A minibinder against NTF2-related export protein 1-like isoform X2

An exposed β-sheet poses an awkward chemical problem: greasy side chains lie among polar groups that need new partners once a binder displaces their water. The site on this target, NTF2-related export protein 1-like isoform X2 from Comatulida, is such a surface, bordered by a helix. All structures here are computed, and every binding outcome is inferred from them rather than measured.

Target sequence: MAAVSSVTFKAAADSACQAGEAFHKIYFETFDKKRNKIDTLYHDTSTMVWNGHPVRGSKEITAFLEHLPTSETTLENLMCQPVIDTFTEGQTTVLVTIFGHIKFNGHKEKPFTANFTLARPVQSKVFKIFSNYFRYQE

Starting binder, 68 residues: RRRRANRIIRILLSNLRQLPDRPSVRDFLSKPDPTAEDVRRLFEALEFAPKQVERQVRFYERLLAEDR

A model of the two together, with the target as the first chain:
Amino acid sequence: MAAVSSVTFKAAADSACQAGEAFHKIYFETFDKKRNKIDTLYHDTSTMVWNGHPVRGSKEITAFLEHLPTSETTLENLMCQPVIDTFTEGQTTVLVTIFGHIKFNGHKEKPFTANFTLARPVQSKVFKIFSNYFRYQE
Amino acid sequence: RRRRANRIIRILLSNLRQLPDRPSVRDFLSKPDPTAEDVRRLFEALEFAPKQVERQVRFYERLLAEDR
Repeated sequence: MAAVSSVTFKAAADSACQAGEAFHKIYFETFDKKRNKIDTLYHDTSTMVWNGHPVRGSKEITAFLEHLPTSETTLENLMCQPVIDTFTEGQTTVLVTIFGHIKFNGHKEKPFTANFTLARPVQSKVFKIFSNYFRYQE
Repeated sequence: RRRRANRIIRILLSNLRQLPDRPSVRDFLSKPDPTAEDVRRLFEALEFAPKQVERQVRFYERLLAEDR
């Protein structure tokens, strides 16, 4: 694998930071307030793992999430990493990790982590979720 | 006093897909009571963007304050 220059890596890291910060606001606003539109954020063949339960396909993921109660999310931390190989191949891919608390209606507020693999398709300037997972923390 | 903060940071680290086996990472994980400066050195060694490093340090500092 060819080494990535420090200038290229710095640019990729800055881009990942910007993408992750923009994305998390959109995702959790949609999740908490506009759950029926969450499918617009997922790539058609995306995958999700929800507390260990795998779900495949944007339609299946959306249906699963829509059955969850309404929620209020408080985000506490965000980590963003570029996937360097895809930057050198012309596709932008970013890993986003989130720690926060979520309150589902009818349940106690719980801490959680979530992870997203985001990519910007060749024809689009919009990041889509290619995979994610969500796990309650104790 | 740092027990919860350390645990949360370790949970976040476990979610990284590319956590390299480096001396700096092993050094951090060996510490039972890491400081905010230890967190800074860790994320710098992992080559996170400067804004991201500062975010992690501030997050850890907030967790430490909550553990008092």

Initially, binder helix 1 and the following loop lie across target M79, L95, T97 and F99. Binder F43, in helix 3, also meets M79, while helix 4 follows the target strand from E76 to C80 and reaches helical C17 and E21. Each variant is built on the best design so far, the incumbent, and compared with it.

With N15W, R17N, R55I and F59L, predicted binding is far worse than the incumbent's. No reliable pose emerges, so only the old contacts can guide us. Isoleucine cannot keep R55's salt bridge to target E21, and tryptophan may be too bulky where N15 hydrogen-bonded to target Y133.

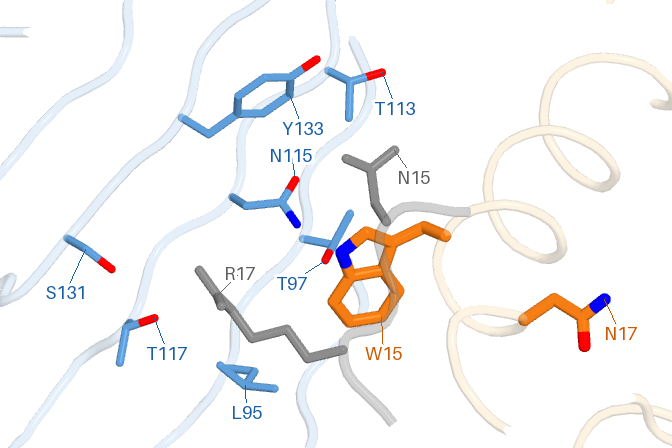
N15W and R17N near target L95, T97 and Y133, with old side chains gray, new ones orange and target residues blue. In every panel, a dashed line is a polar contact in that particular model; the text follows the consensus of the predictions, so the two can differ.

Carrying K51M and Q56R, the binder is expected to bind far worse. The model cannot place it with confidence. In helix 4, K51 only grazed target C17, whereas Q56 hydrogen-bonded to target N77 and the L78 backbone. Replacing that compact amide with a long cation is the likelier culprit.

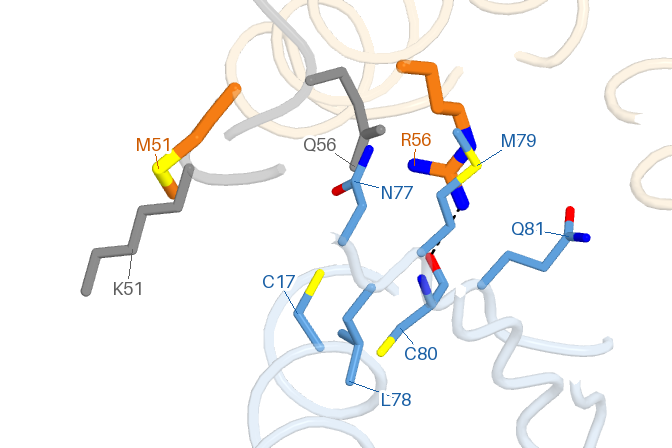
Q56R and K51M near target C17, N77 and L78.

N15S with Q18Y likely favors complex formation by a large margin, and both are carried forward. In helix 1, serine gives up target T97 and Y133, touches T113 and hydrogen-bonds through its backbone to N115. Loop position 18, previously without a steady partner, makes a backbone hydrogen bond to target Q81. The smaller residue at 15 may let this segment settle differently, though the credit is shared.

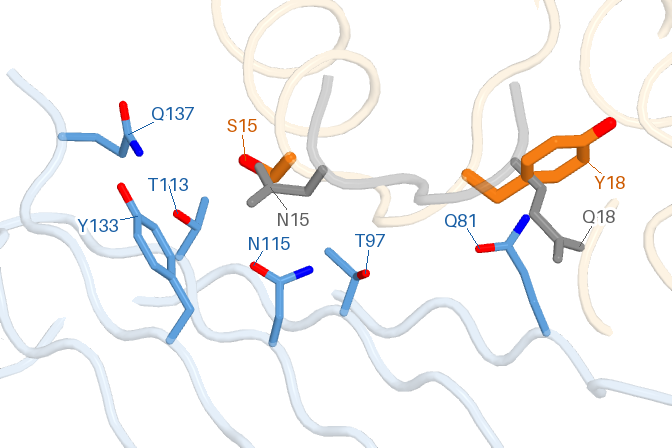
N15S and Q18Y with target Q81, T113 and N115.

The S15T, Y18Q, R22Q, A45E variant is predicted to bind the target worse. Threonine touches target T97 and N115 without serine's backbone bond, while Q18 loses the bond to Q81 and merely brushes P82 and V83. Binder positions 22 and 45 make no steady contact either way, so the lost bonds are the plausible cost.

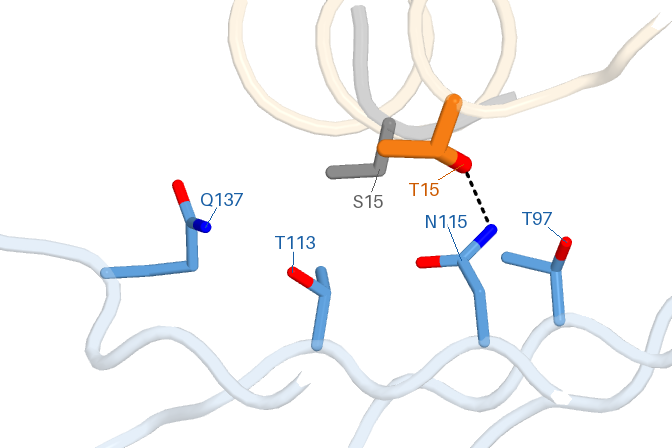
S15T with target T97, T113 and N115.

After I8V and Q52F, modelled binding is far worse than the incumbent's. Valine keeps isoleucine's contact with target F99. Phenylalanine reaches target C17 and M79 but cannot reproduce Q52's hydrogen bond to the C80 backbone. The pose shifts, and a new salt bridge from binder R4 to target E76 apparently fails to compensate.

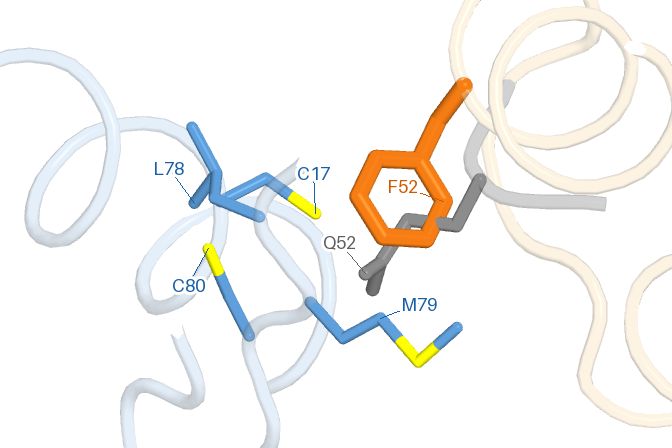
Q52F with target C17, M79 and C80.

Carrying Q52S and E61R, the binder is predicted to bind far worse. Position 61 has no steady target contact with either charge, and serine hardly reaches target C17, leaving C80 behind. Taken with the phenylalanine result, this suggests that position 52 needs both glutamine's length and its amide.

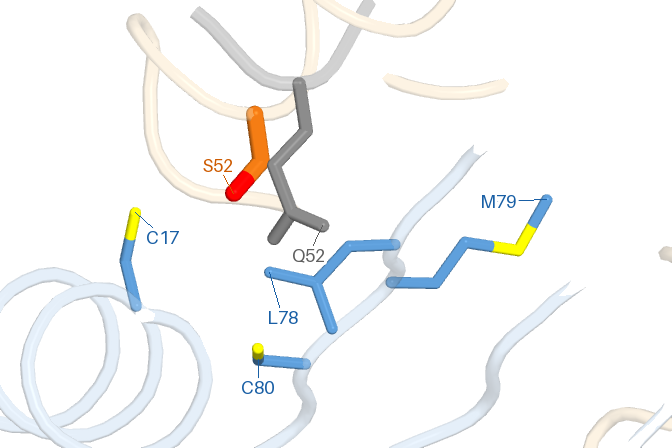
Q52S with target C17 and C80.

L12S, R17Q, F43L and R62I together likely disfavor complex formation strongly. No dependable pose results. Binder L12 and F43 both covered target M79, R17 hydrogen-bonded to S131, and R62 paired with E76. Thinning the cover over methionine while removing a salt bridge could explain the loss, but the causes cannot be separated.

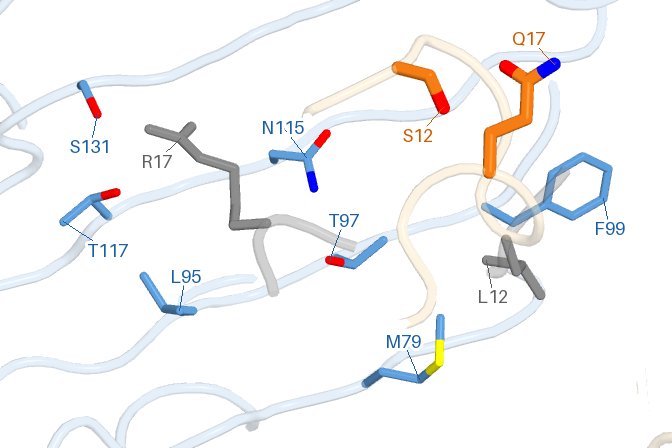
L12S and R17Q laid onto the earlier design's pose, near target M79, F99 and S131.

The R17L, Y18Q variant is computed to bind the target worse. Leucine trades arginine's contacts with target N115 and S131 for a nonpolar one with L95. Q18 keeps the backbone bond to target Q81 and adds contacts with L95 and the P82 backbone, so the contacts do not readily explain the decline.

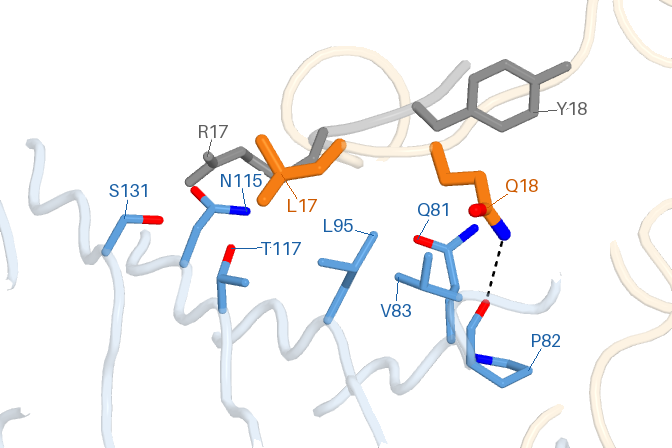
R17L and Y18Q with target Q81, P82, L95 and S131.

Predicted binding after L16W, R55N, Q56D and F59Q falls far below the incumbent's. The pose is too uncertain to read. Asparagine cannot form R55's salt bridge, aspartate cannot donate hydrogen bonds as Q56 can, and glutamine removes the ring that lay against target F99. Tryptophan may also crowd target M79, where L16 sat.

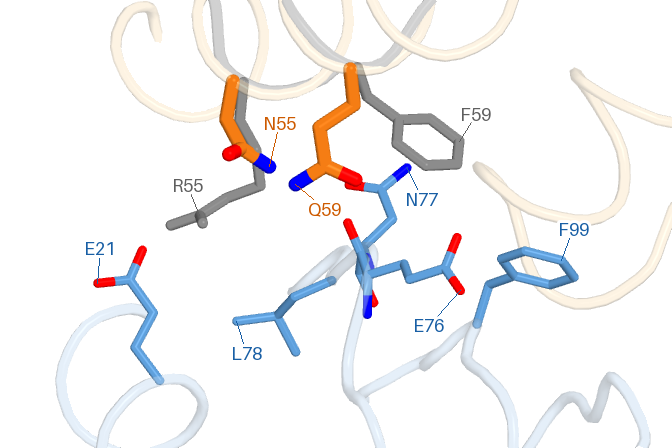
R55N and F59Q laid onto the earlier design's pose, near target E21, E76 and F99.

Carrying R17K, Q52E, R55L and R62F, the binder is expected to bind far worse. It has no trustworthy pose. Lysine preserves the loop's charge, but helix 4 loses the arginines that paired with target E21 and E76 and gains a carboxylate near E21. Poor charge complementarity is a reasonable inference.

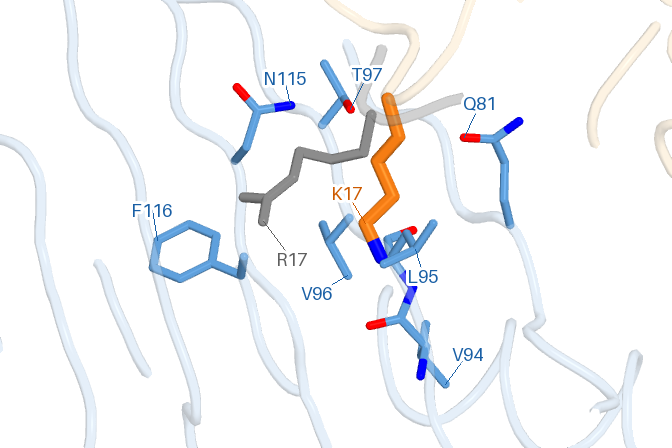
R17K laid onto the earlier design's pose, near target L95 and N115.

L12V with R17Q likely leaves complex formation about unchanged, and neither is kept. Valine loses target N77 but still covers M79 and F99. Glutamine retains target N115, adds L95 and hydrogen-bonds to T117 instead of S131. Position 17 therefore seems not to need a charge.

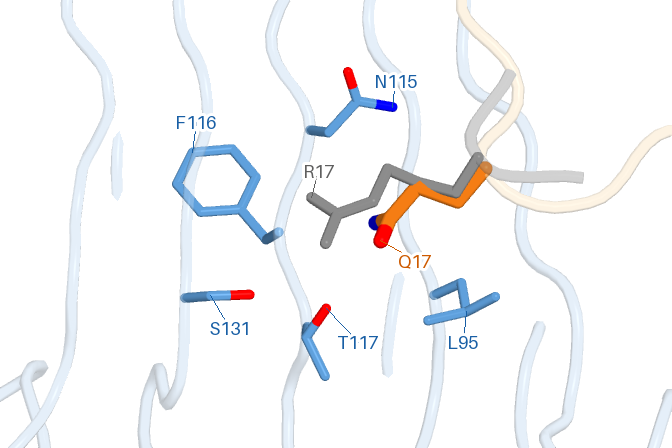
R17Q with target L95, N115, T117 and S131.

The I11R, L19Y variant is predicted to bind the target better and becomes the incumbent. In helix 1, I11 simply touched target Q137; arginine hydrogen-bonds to it and also lies against F99, suiting a long aliphatic stem with a polar tip. The backbones of binder S15 and R17 now bond to target Q81, while S15 releases N115. Loop position 19 makes no steady contact before or after, though it could contribute indirectly.

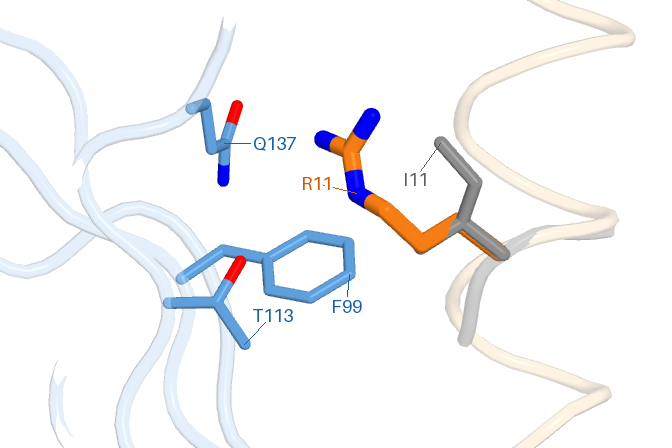
I11R with target F99 and Q137, the old binder laid onto the new pose.

With L12F, S15Q, E47Y and F48Y, computed binding is far worse than the incumbent's. F12 leaves target F99 for C80 and T97, and Q15 bonds to T97 and N115 instead of Q81. Y47 spreads along the target helix around F9, while Y48 leaves M79 and Q81 for C17 and the C80 backbone. Binder L16 also loses M79, so the added bulk may displace better contacts than it makes.

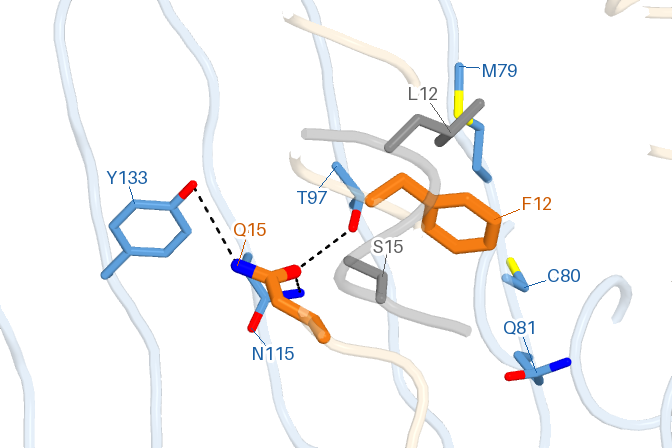
L12F and S15Q with target M79, T97 and N115, the old binder laid onto the new pose.

Carrying I9M and L12Q, the binder is predicted to bind much like the incumbent, which stays. M9 only skims target M79. Q12 gives up leucine's contact with M79, keeps F99 and hydrogen-bonds to target E76 and N77. Binder I8 loses F99 as S15 gains it, and the exchange looks roughly even.

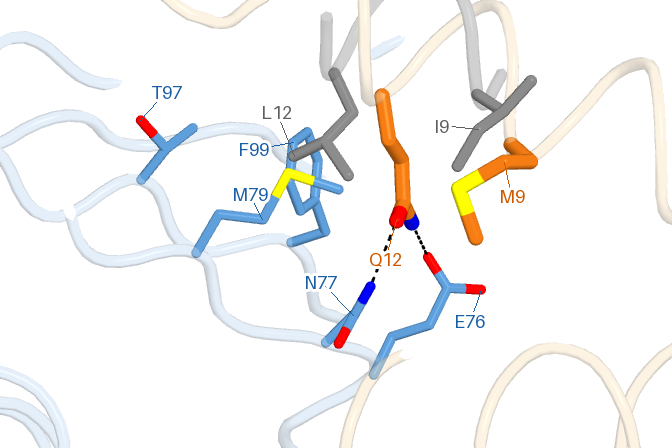
L12Q and I9M with target E76, N77, M79 and F99.

L12Q with R17P likely has little net effect on complex formation, and the incumbent stands. Q12 makes the same polar contacts. Proline keeps target L95 but, lacking a backbone NH, cannot donate a hydrogen bond. Position 17's bond to target Q81 disappears, and binder Y18's backbone supplies one instead.

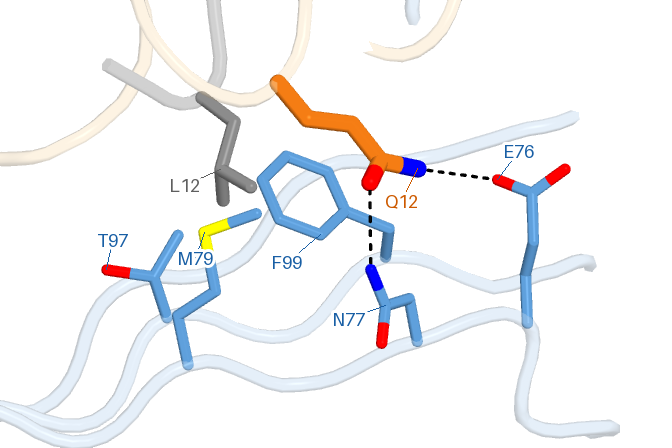
L12Q with target E76, N77 and F99.

The L12Q, R17P, E47G, D67E variant is expected to bind the target better, and all four substitutions are kept. Q12 and P17 behave as before, so the difference points to E47G, D67E or both. Loop glycine almost withdraws from target F9, and neighboring binder F48 gains target C80, perhaps through added backbone freedom. Position 67 has no steady target contact before or after.

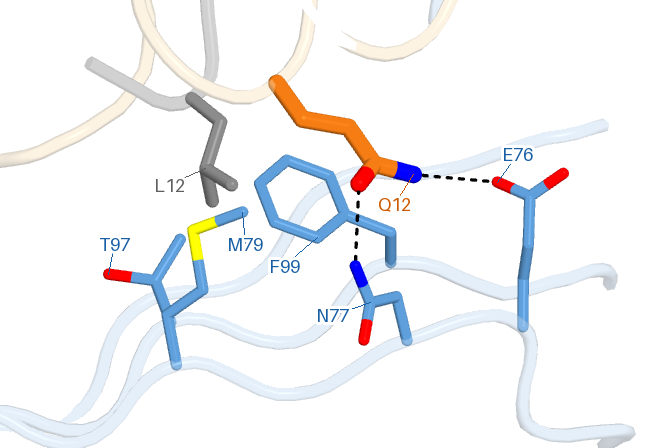
L12Q with target E76, N77, M79 and F99.

After Y18L and A49M, predicted binding is worse than the incumbent's. Leucine keeps target Q81 and L95 but loses tyrosine's hydrogen bond to the P82 backbone. Methionine extends alanine's contacts with target A13 and C17 to K10 and D14, yet binder F48 loses C80 and K51 loses C17. The larger side chain may wedge this loop away.

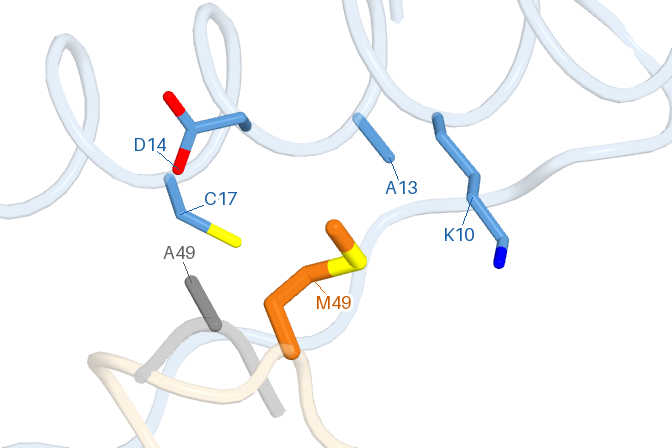
A49M with target K10, A13, D14 and C17.

The best design overall carries I11R, L12Q, N15S, R17P, Q18Y, L19Y, E47G and D67E. It has a confidently modelled interface and is predicted to bind far better than the start.

Final binder: RRRRANRIIRRQLSSLPYYPDRPSVRDFLSKPDPTAEDVRRLFEALGFAPKQVERQVRFYERLLAEER

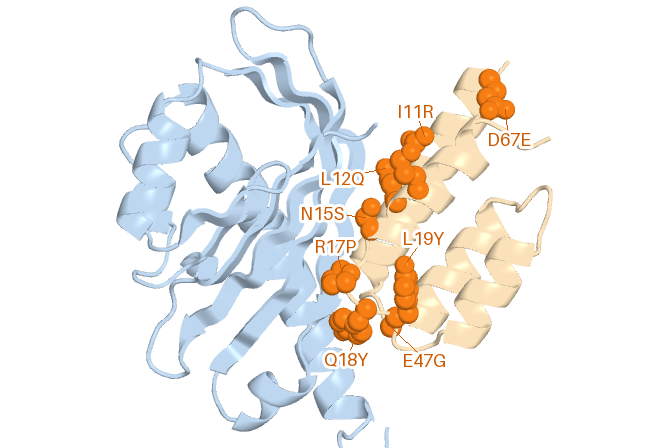
The final complex, target pale blue and binder pale orange, with side chains that differ from the start as orange spheres.

The predictions favor a polar helix 4 along the target strand: glutamine at binder 52 for the C80 backbone, glutamine at 56 for N77 and the L78 backbone, and arginine at 55 for E21, with F59 resting against E76 and N77. Target M79 is best kept under hydrophobic side chains, here binder L16, F43 and F48. Binder 12 accepts leucine, valine or glutamine beside target F99, and 17 accepts arginine, glutamine or proline. Serine is preferred at 15 and tyrosine at 18, whose backbone meets target Q81. R11 arrives with a predicted gain but has no steady contact in the final model.

Because substitutions came in groups, these preferences remain inferences. The models argue against stripping helix 4 of its amides and salt bridges, and against extra bulk at binder 12, 15, 16 and 47 to 49, where touching more of the target can come at the expense of neighboring contacts.